# A minibinder against the molybdopterin synthase catalytic subunit

The target is the catalytic subunit of a bacterial molybdopterin synthase: MKVRLVRGPIDVAEMRARALSPNDGAVSVFEGAVRAEGDPDPIVALEYSAYEEMAIREMEKIREEALGRFAASDVLLVHRLGRLEVGEVSVAVVVAAPHRDAAFAACRFAIDELKAKAPIWKKEIRRGGGGAWVEPVEGA

The starting binder has 67 residues: GAAAQIEAEAEALGLPPARRAIWRRLVGRLSRAERRALFRLLRKVLRNYPDISEEEFERFLEAFVRQ

The target site combines a hydrophobic surface, formed by Y51, M54, P119 and W121, with charged residues such as R57, E58 and E135 and accessible backbone from K115 to A118. The binder meets it with helices 3 and 4 and their adjoining loops.

None of these binders has been made or assayed, so all structures and outcomes are computed predictions. Each mutant is compared with the baseline, the best design so far, and its replacements carry forward only if it ranks higher.

## Helix 4 and the C-terminus

Q67→S, at the binder's last residue, is predicted to strengthen binding. Glutamine hydrogen-bonds to target S49 and lies against W121 and W133. Serine stays against W121 and hydrogen-bonds to it, adding a backbone hydrogen bond to target K123. The shorter side chain may let the terminus fit more closely here. S67 joins the baseline.

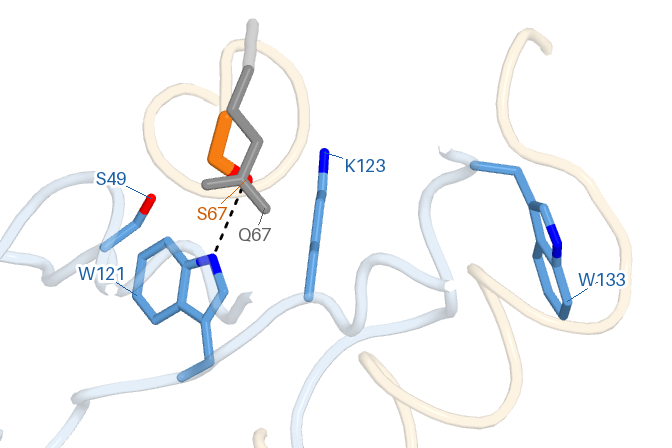
Q67→S, with the old side chain in gray, the new one in orange and target S49, W121, K123 and W133 in blue. Dashes in these pictures mark polar contacts in a single prediction; the text goes by what most predictions agree on, which may be fewer bonds.

E56→D with A63→M, both in helix 4, ranks far lower. In the baseline, binder E56 forms a salt bridge with target R57, and binder A63 rests against target W121. The mutant cannot be placed reliably on the target. Methionine may crowd a space suited to alanine, though the two effects are not separated.

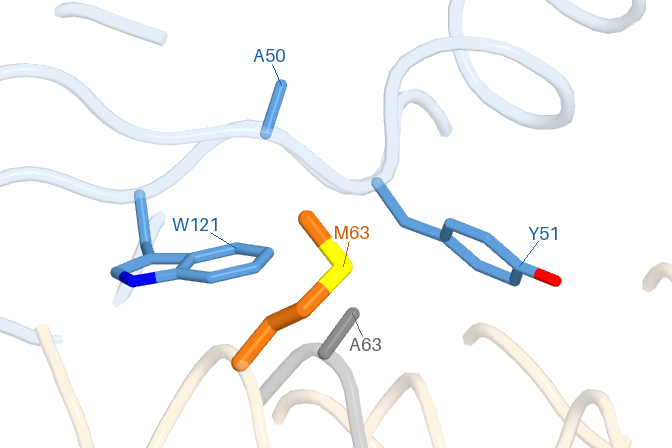
A63→M beside target A50, Y51 and W121.

Combining V65→I with S67→Q reduces predicted binding. Binder position 65, in helix 4, makes no lasting target contact with either side chain. The restored glutamine hydrogen-bonds to target S49 again, giving up the bonds to W121 and K123. This reverses the first mutant and probably explains the decline.

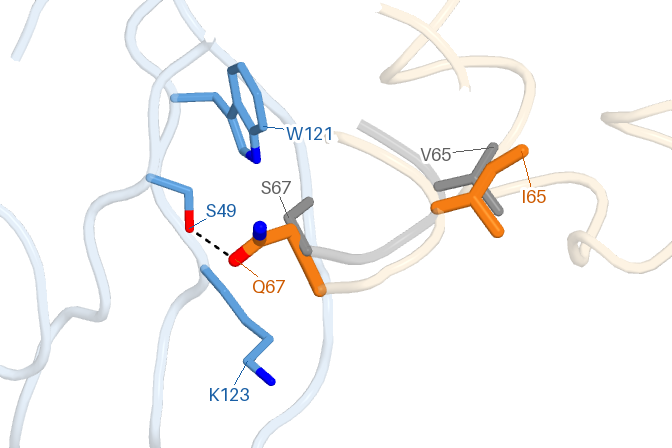
S67→Q and V65→I with target S49, W121 and K123.

E56→D with F60→M ranks higher. Aspartate keeps the salt bridge to target R57 and also meets Y51, hydrogen-bonding to it. Methionine retains the phenylalanine's contact with target Y51 but leaves W121. The binder shifts, and its N48 gains a hydrogen bond to the backbone of target A116. Both replacements enter the baseline, and neither can be credited alone. Since aspartate is tolerated here, A63→M looks the likelier cause of the earlier loss.

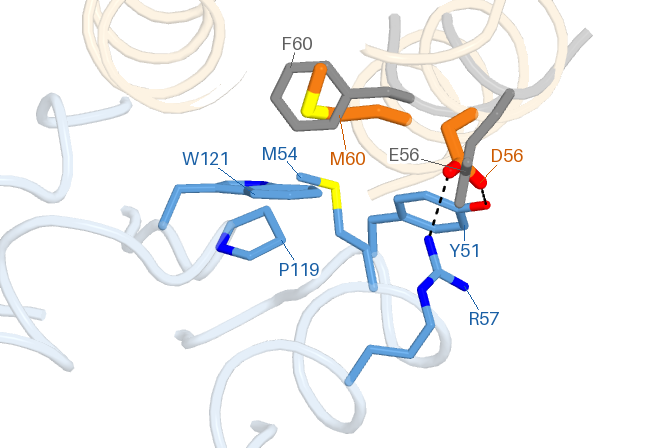
E56→D and F60→M among target Y51, M54, R57, P119 and W121.

D56→V is predicted to weaken binding greatly. Valine still touches target Y51 but can neither hydrogen-bond to it nor pair with R57. Elsewhere, binder N48 loses its bond to the target backbone, and binder I52 leaves target M54 as binder M60 reaches it. Nonpolar contact alone seems a poor substitute for the carboxylate.

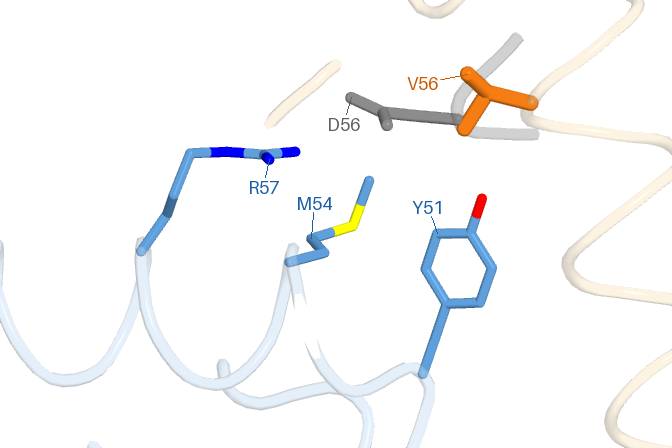
D56→V beside target Y51, M54 and R57.

## Helices 3 and 4 around the target's tryptophans

The mutant carrying E34→V and K44→N, both in helix 3, ranks lower. Valine settles against target W133, which glutamate only grazes. Lysine lies along target A116 and V137 and hydrogen-bonds to the backbone of A118, whereas asparagine offers only a bond to the backbone of A116. Losing lysine's reach plausibly outweighs any gain from valine.

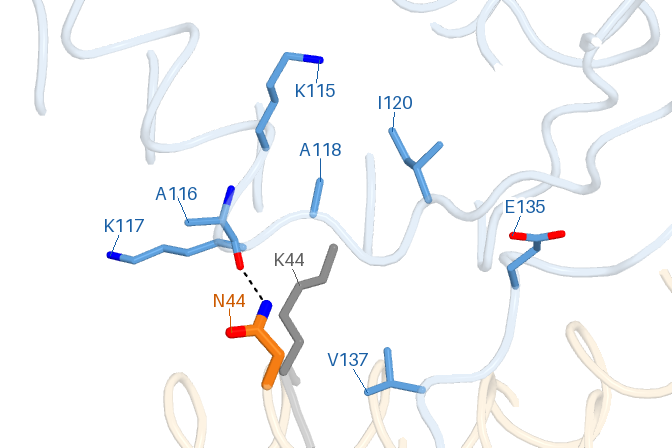
K44→N with target K115 to A118, I120, E135 and V137.

With F64→E, in helix 4, predicted binding is sharply reduced. The phenylalanine ring lies against target W121 and W133, and with glutamate no dependable bound arrangement emerges. The likely cost is twofold: aromatic contact disappears, and a charge must shed water to occupy a nonpolar site.

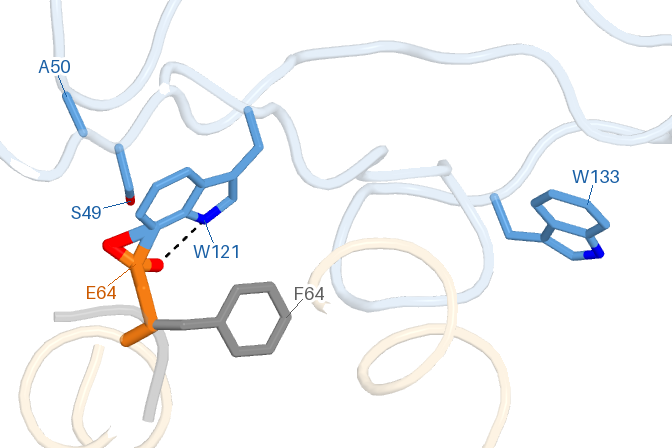
F64→E near target S49, A50, W121 and W133.

E34→R together with S67→G ranks far lower. Arginine finds no stable partner, losing even the faint contact with target W133. Glycine makes a backbone hydrogen bond to target S49 but lacks serine's bond to W121 and its contact with both tryptophans. A looser terminus may be responsible, although the charge reversal could contribute.

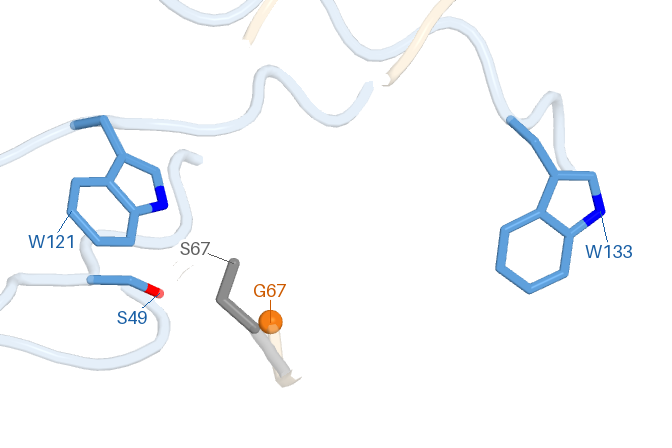
S67→G beside target S49, W121 and W133.

Pairing A37→K with A63→Y is predicted to weaken binding severely. Binder A37, in helix 3, touches target W133, while binder A63 sits against target Y51 and W121. The mutant's placement is too uncertain to show new contacts. Alanines let helices approach a surface closely, and either larger residue could prevent that.

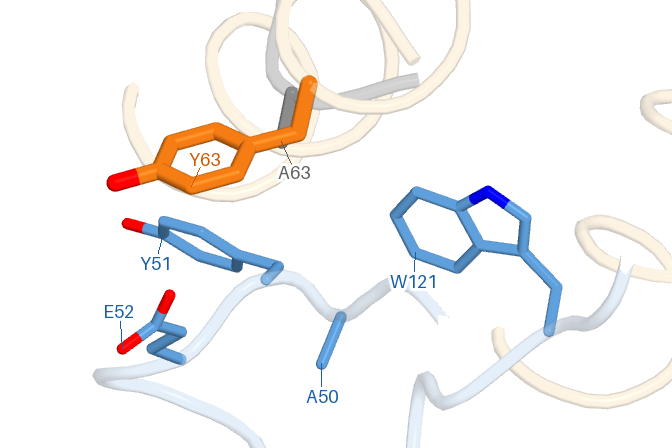
A63→Y near target A50, Y51, E52 and W121.

K44→V with A63→M ranks far lower, again without a trustworthy model of the complex. Valine's side chain cannot reproduce lysine's hydrogen bond to target A118, and methionine adds bulk where alanine meets target Y51 and W121. The repeated losses suggest limited room at binder position 63, although it is never changed alone.

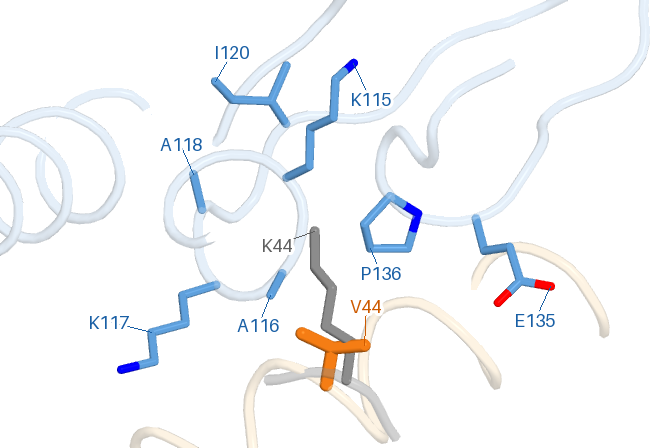
K44→V with target K115 to A118, I120, E135 and P136.

## The connecting loop and the middle of helix 3

Y49→N, in the loop after helix 3, improves predicted binding. Tyrosine touches target M54, E58 and K117 and hydrogen-bonds to E58. Asparagine keeps only the M54 contact, while binder M60 gains contact with target P119. The contacts do not clearly explain the gain, though a smaller residue may let the helices settle differently. N49 is carried forward.

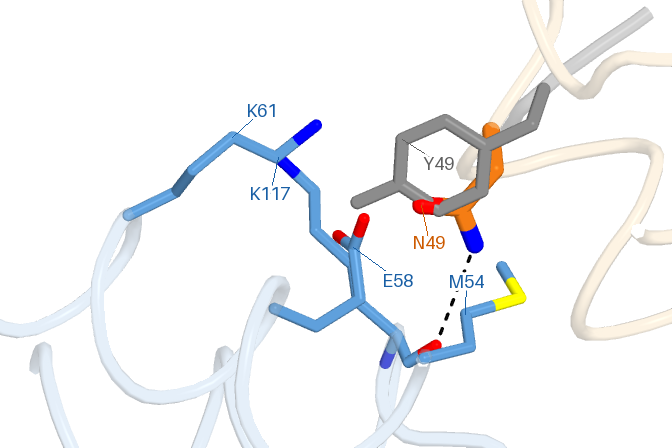
Y49→N beside target M54, E58, K61 and K117.

L41→D with K44→A greatly reduces predicted binding. Leucine lies against target W121, whereas aspartate meets E135 and P136 and hydrogen-bonds to the E135 backbone. Alanine loses lysine's contact with target A116 and its backbone hydrogen bond, here made to K115. Binder V45 and S67 also lose their packing against target P119 and W121, respectively. The new polar bond apparently cannot repay these losses.

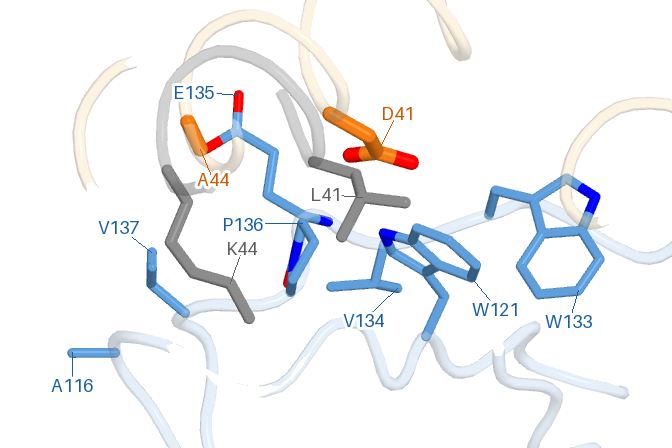
L41→D and K44→A with target A116, W121 and W133 to V137.

## The binder's framework and the polar rim

R19→H in helix 2, combined with L42→A in helix 3, ranks higher. Neither position holds a persistent target contact before or after. Elsewhere, binder L41 reaches target P119, binder V45 reaches target M54, and binder N49 hydrogen-bonds to target E58, while binder M60 leaves P119. The effect is presumably indirect, perhaps through altered helix packing. Both replacements join the baseline.

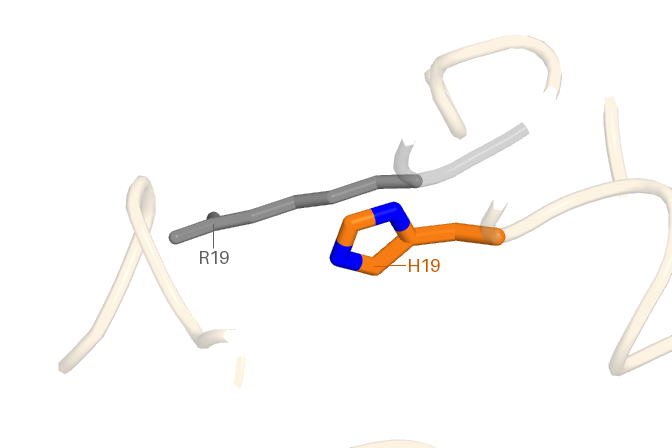
R19→H, with no target residue near enough to be drawn.

D56→Q is predicted to weaken binding. Glutamine remains against target Y51 but loses the hydrogen bond to it and the salt bridge to R57. Taken with the valine mutant, this suggests that the position favors a negative charge, which a neutral amide cannot supply.

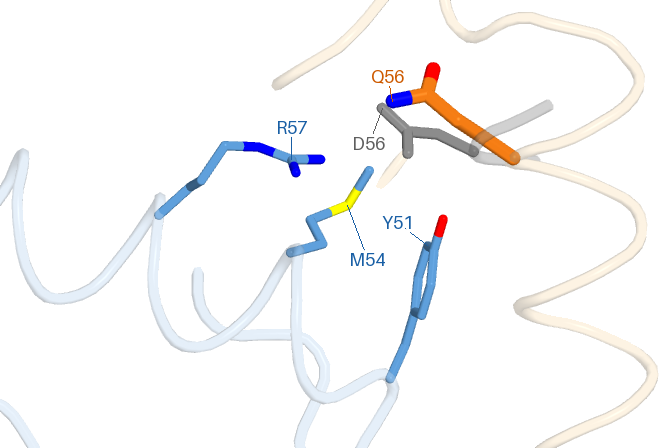
D56→Q beside target Y51, M54 and R57.

R36→K with L41→F, both in helix 3, ranks far lower. Lysine fails to keep arginine's salt bridge with target E135. Phenylalanine touches target P119 and W121 as leucine does, but binder K44 and N49 lose their hydrogen bonds to target A118 and E58, and binder V45 leaves target M54. The larger ring may displace the helix, though the lost salt bridge could also matter.

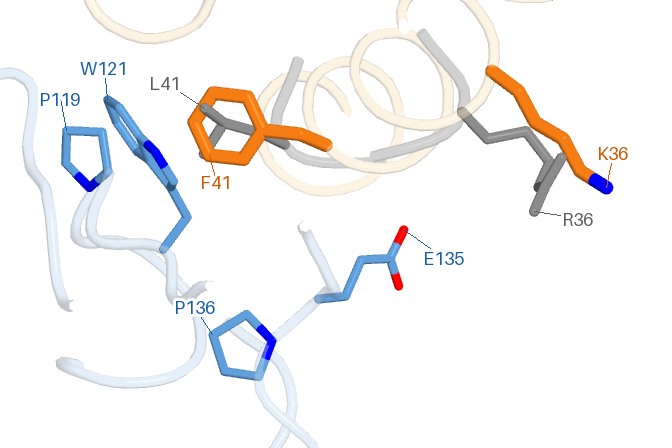
L41→F and R36→K with target P119, W121, E135 and P136.

R40→K, in helix 3, leaves predicted binding essentially unchanged. Arginine forms a salt bridge with target E135, while lysine merely brushes E138. The bridge appears dispensable, perhaps because binder R36 also pairs with E135. The baseline keeps R40.

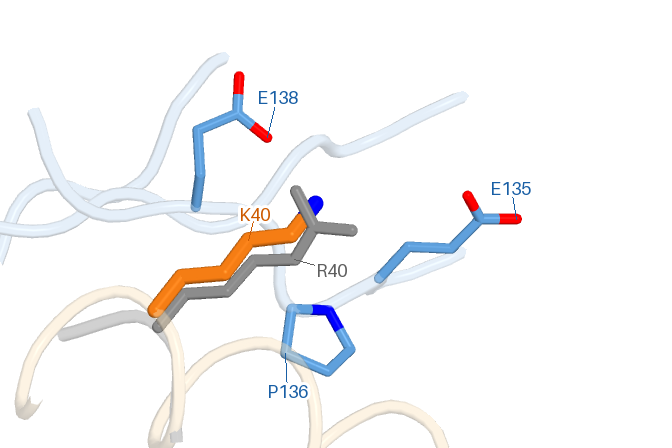
R40→K near target E135, P136 and E138.

## The interface as a whole

The best design carries R19→H, L42→A, Y49→N, E56→D, F60→M and Q67→S. It ranks far higher than the starting binder, and its interface is predicted with confidence.

Its sequence is: GAAAQIEAEAEALGLPPAHRAIWRRLVGRLSRAERRALFRLARKVLRNNPDISEEDFERMLEAFVRS

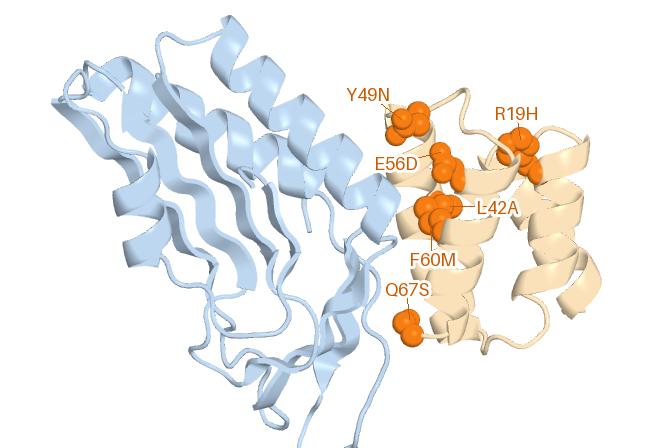
The final complex, with the target in pale blue, the binder in pale orange and side chains that differ from the start as orange spheres.

The predictions favor a binder that covers target Y51, M54, P119 and W121 with closely fitted nonpolar side chains: leucine at 41, valine at 45, methionine at 60, alanine at 63 and an aromatic ring at 64. Around these they favor aspartate at 56 for target Y51 and R57, serine at 67 for target W121, and asparagine over tyrosine at 49. Paired replacements also suggest keeping lysine at 44 to reach the target backbone and arginine at 36 to meet target E135.

The clearest things to avoid in the binder are a neutral residue at 56 and a negative charge at 64. On the less direct evidence of double mutants, the predictions also disfavor bulk at 63 and possibly 37, aspartate or a large ring at 41, shorter side chains at 44, and glycine at 67.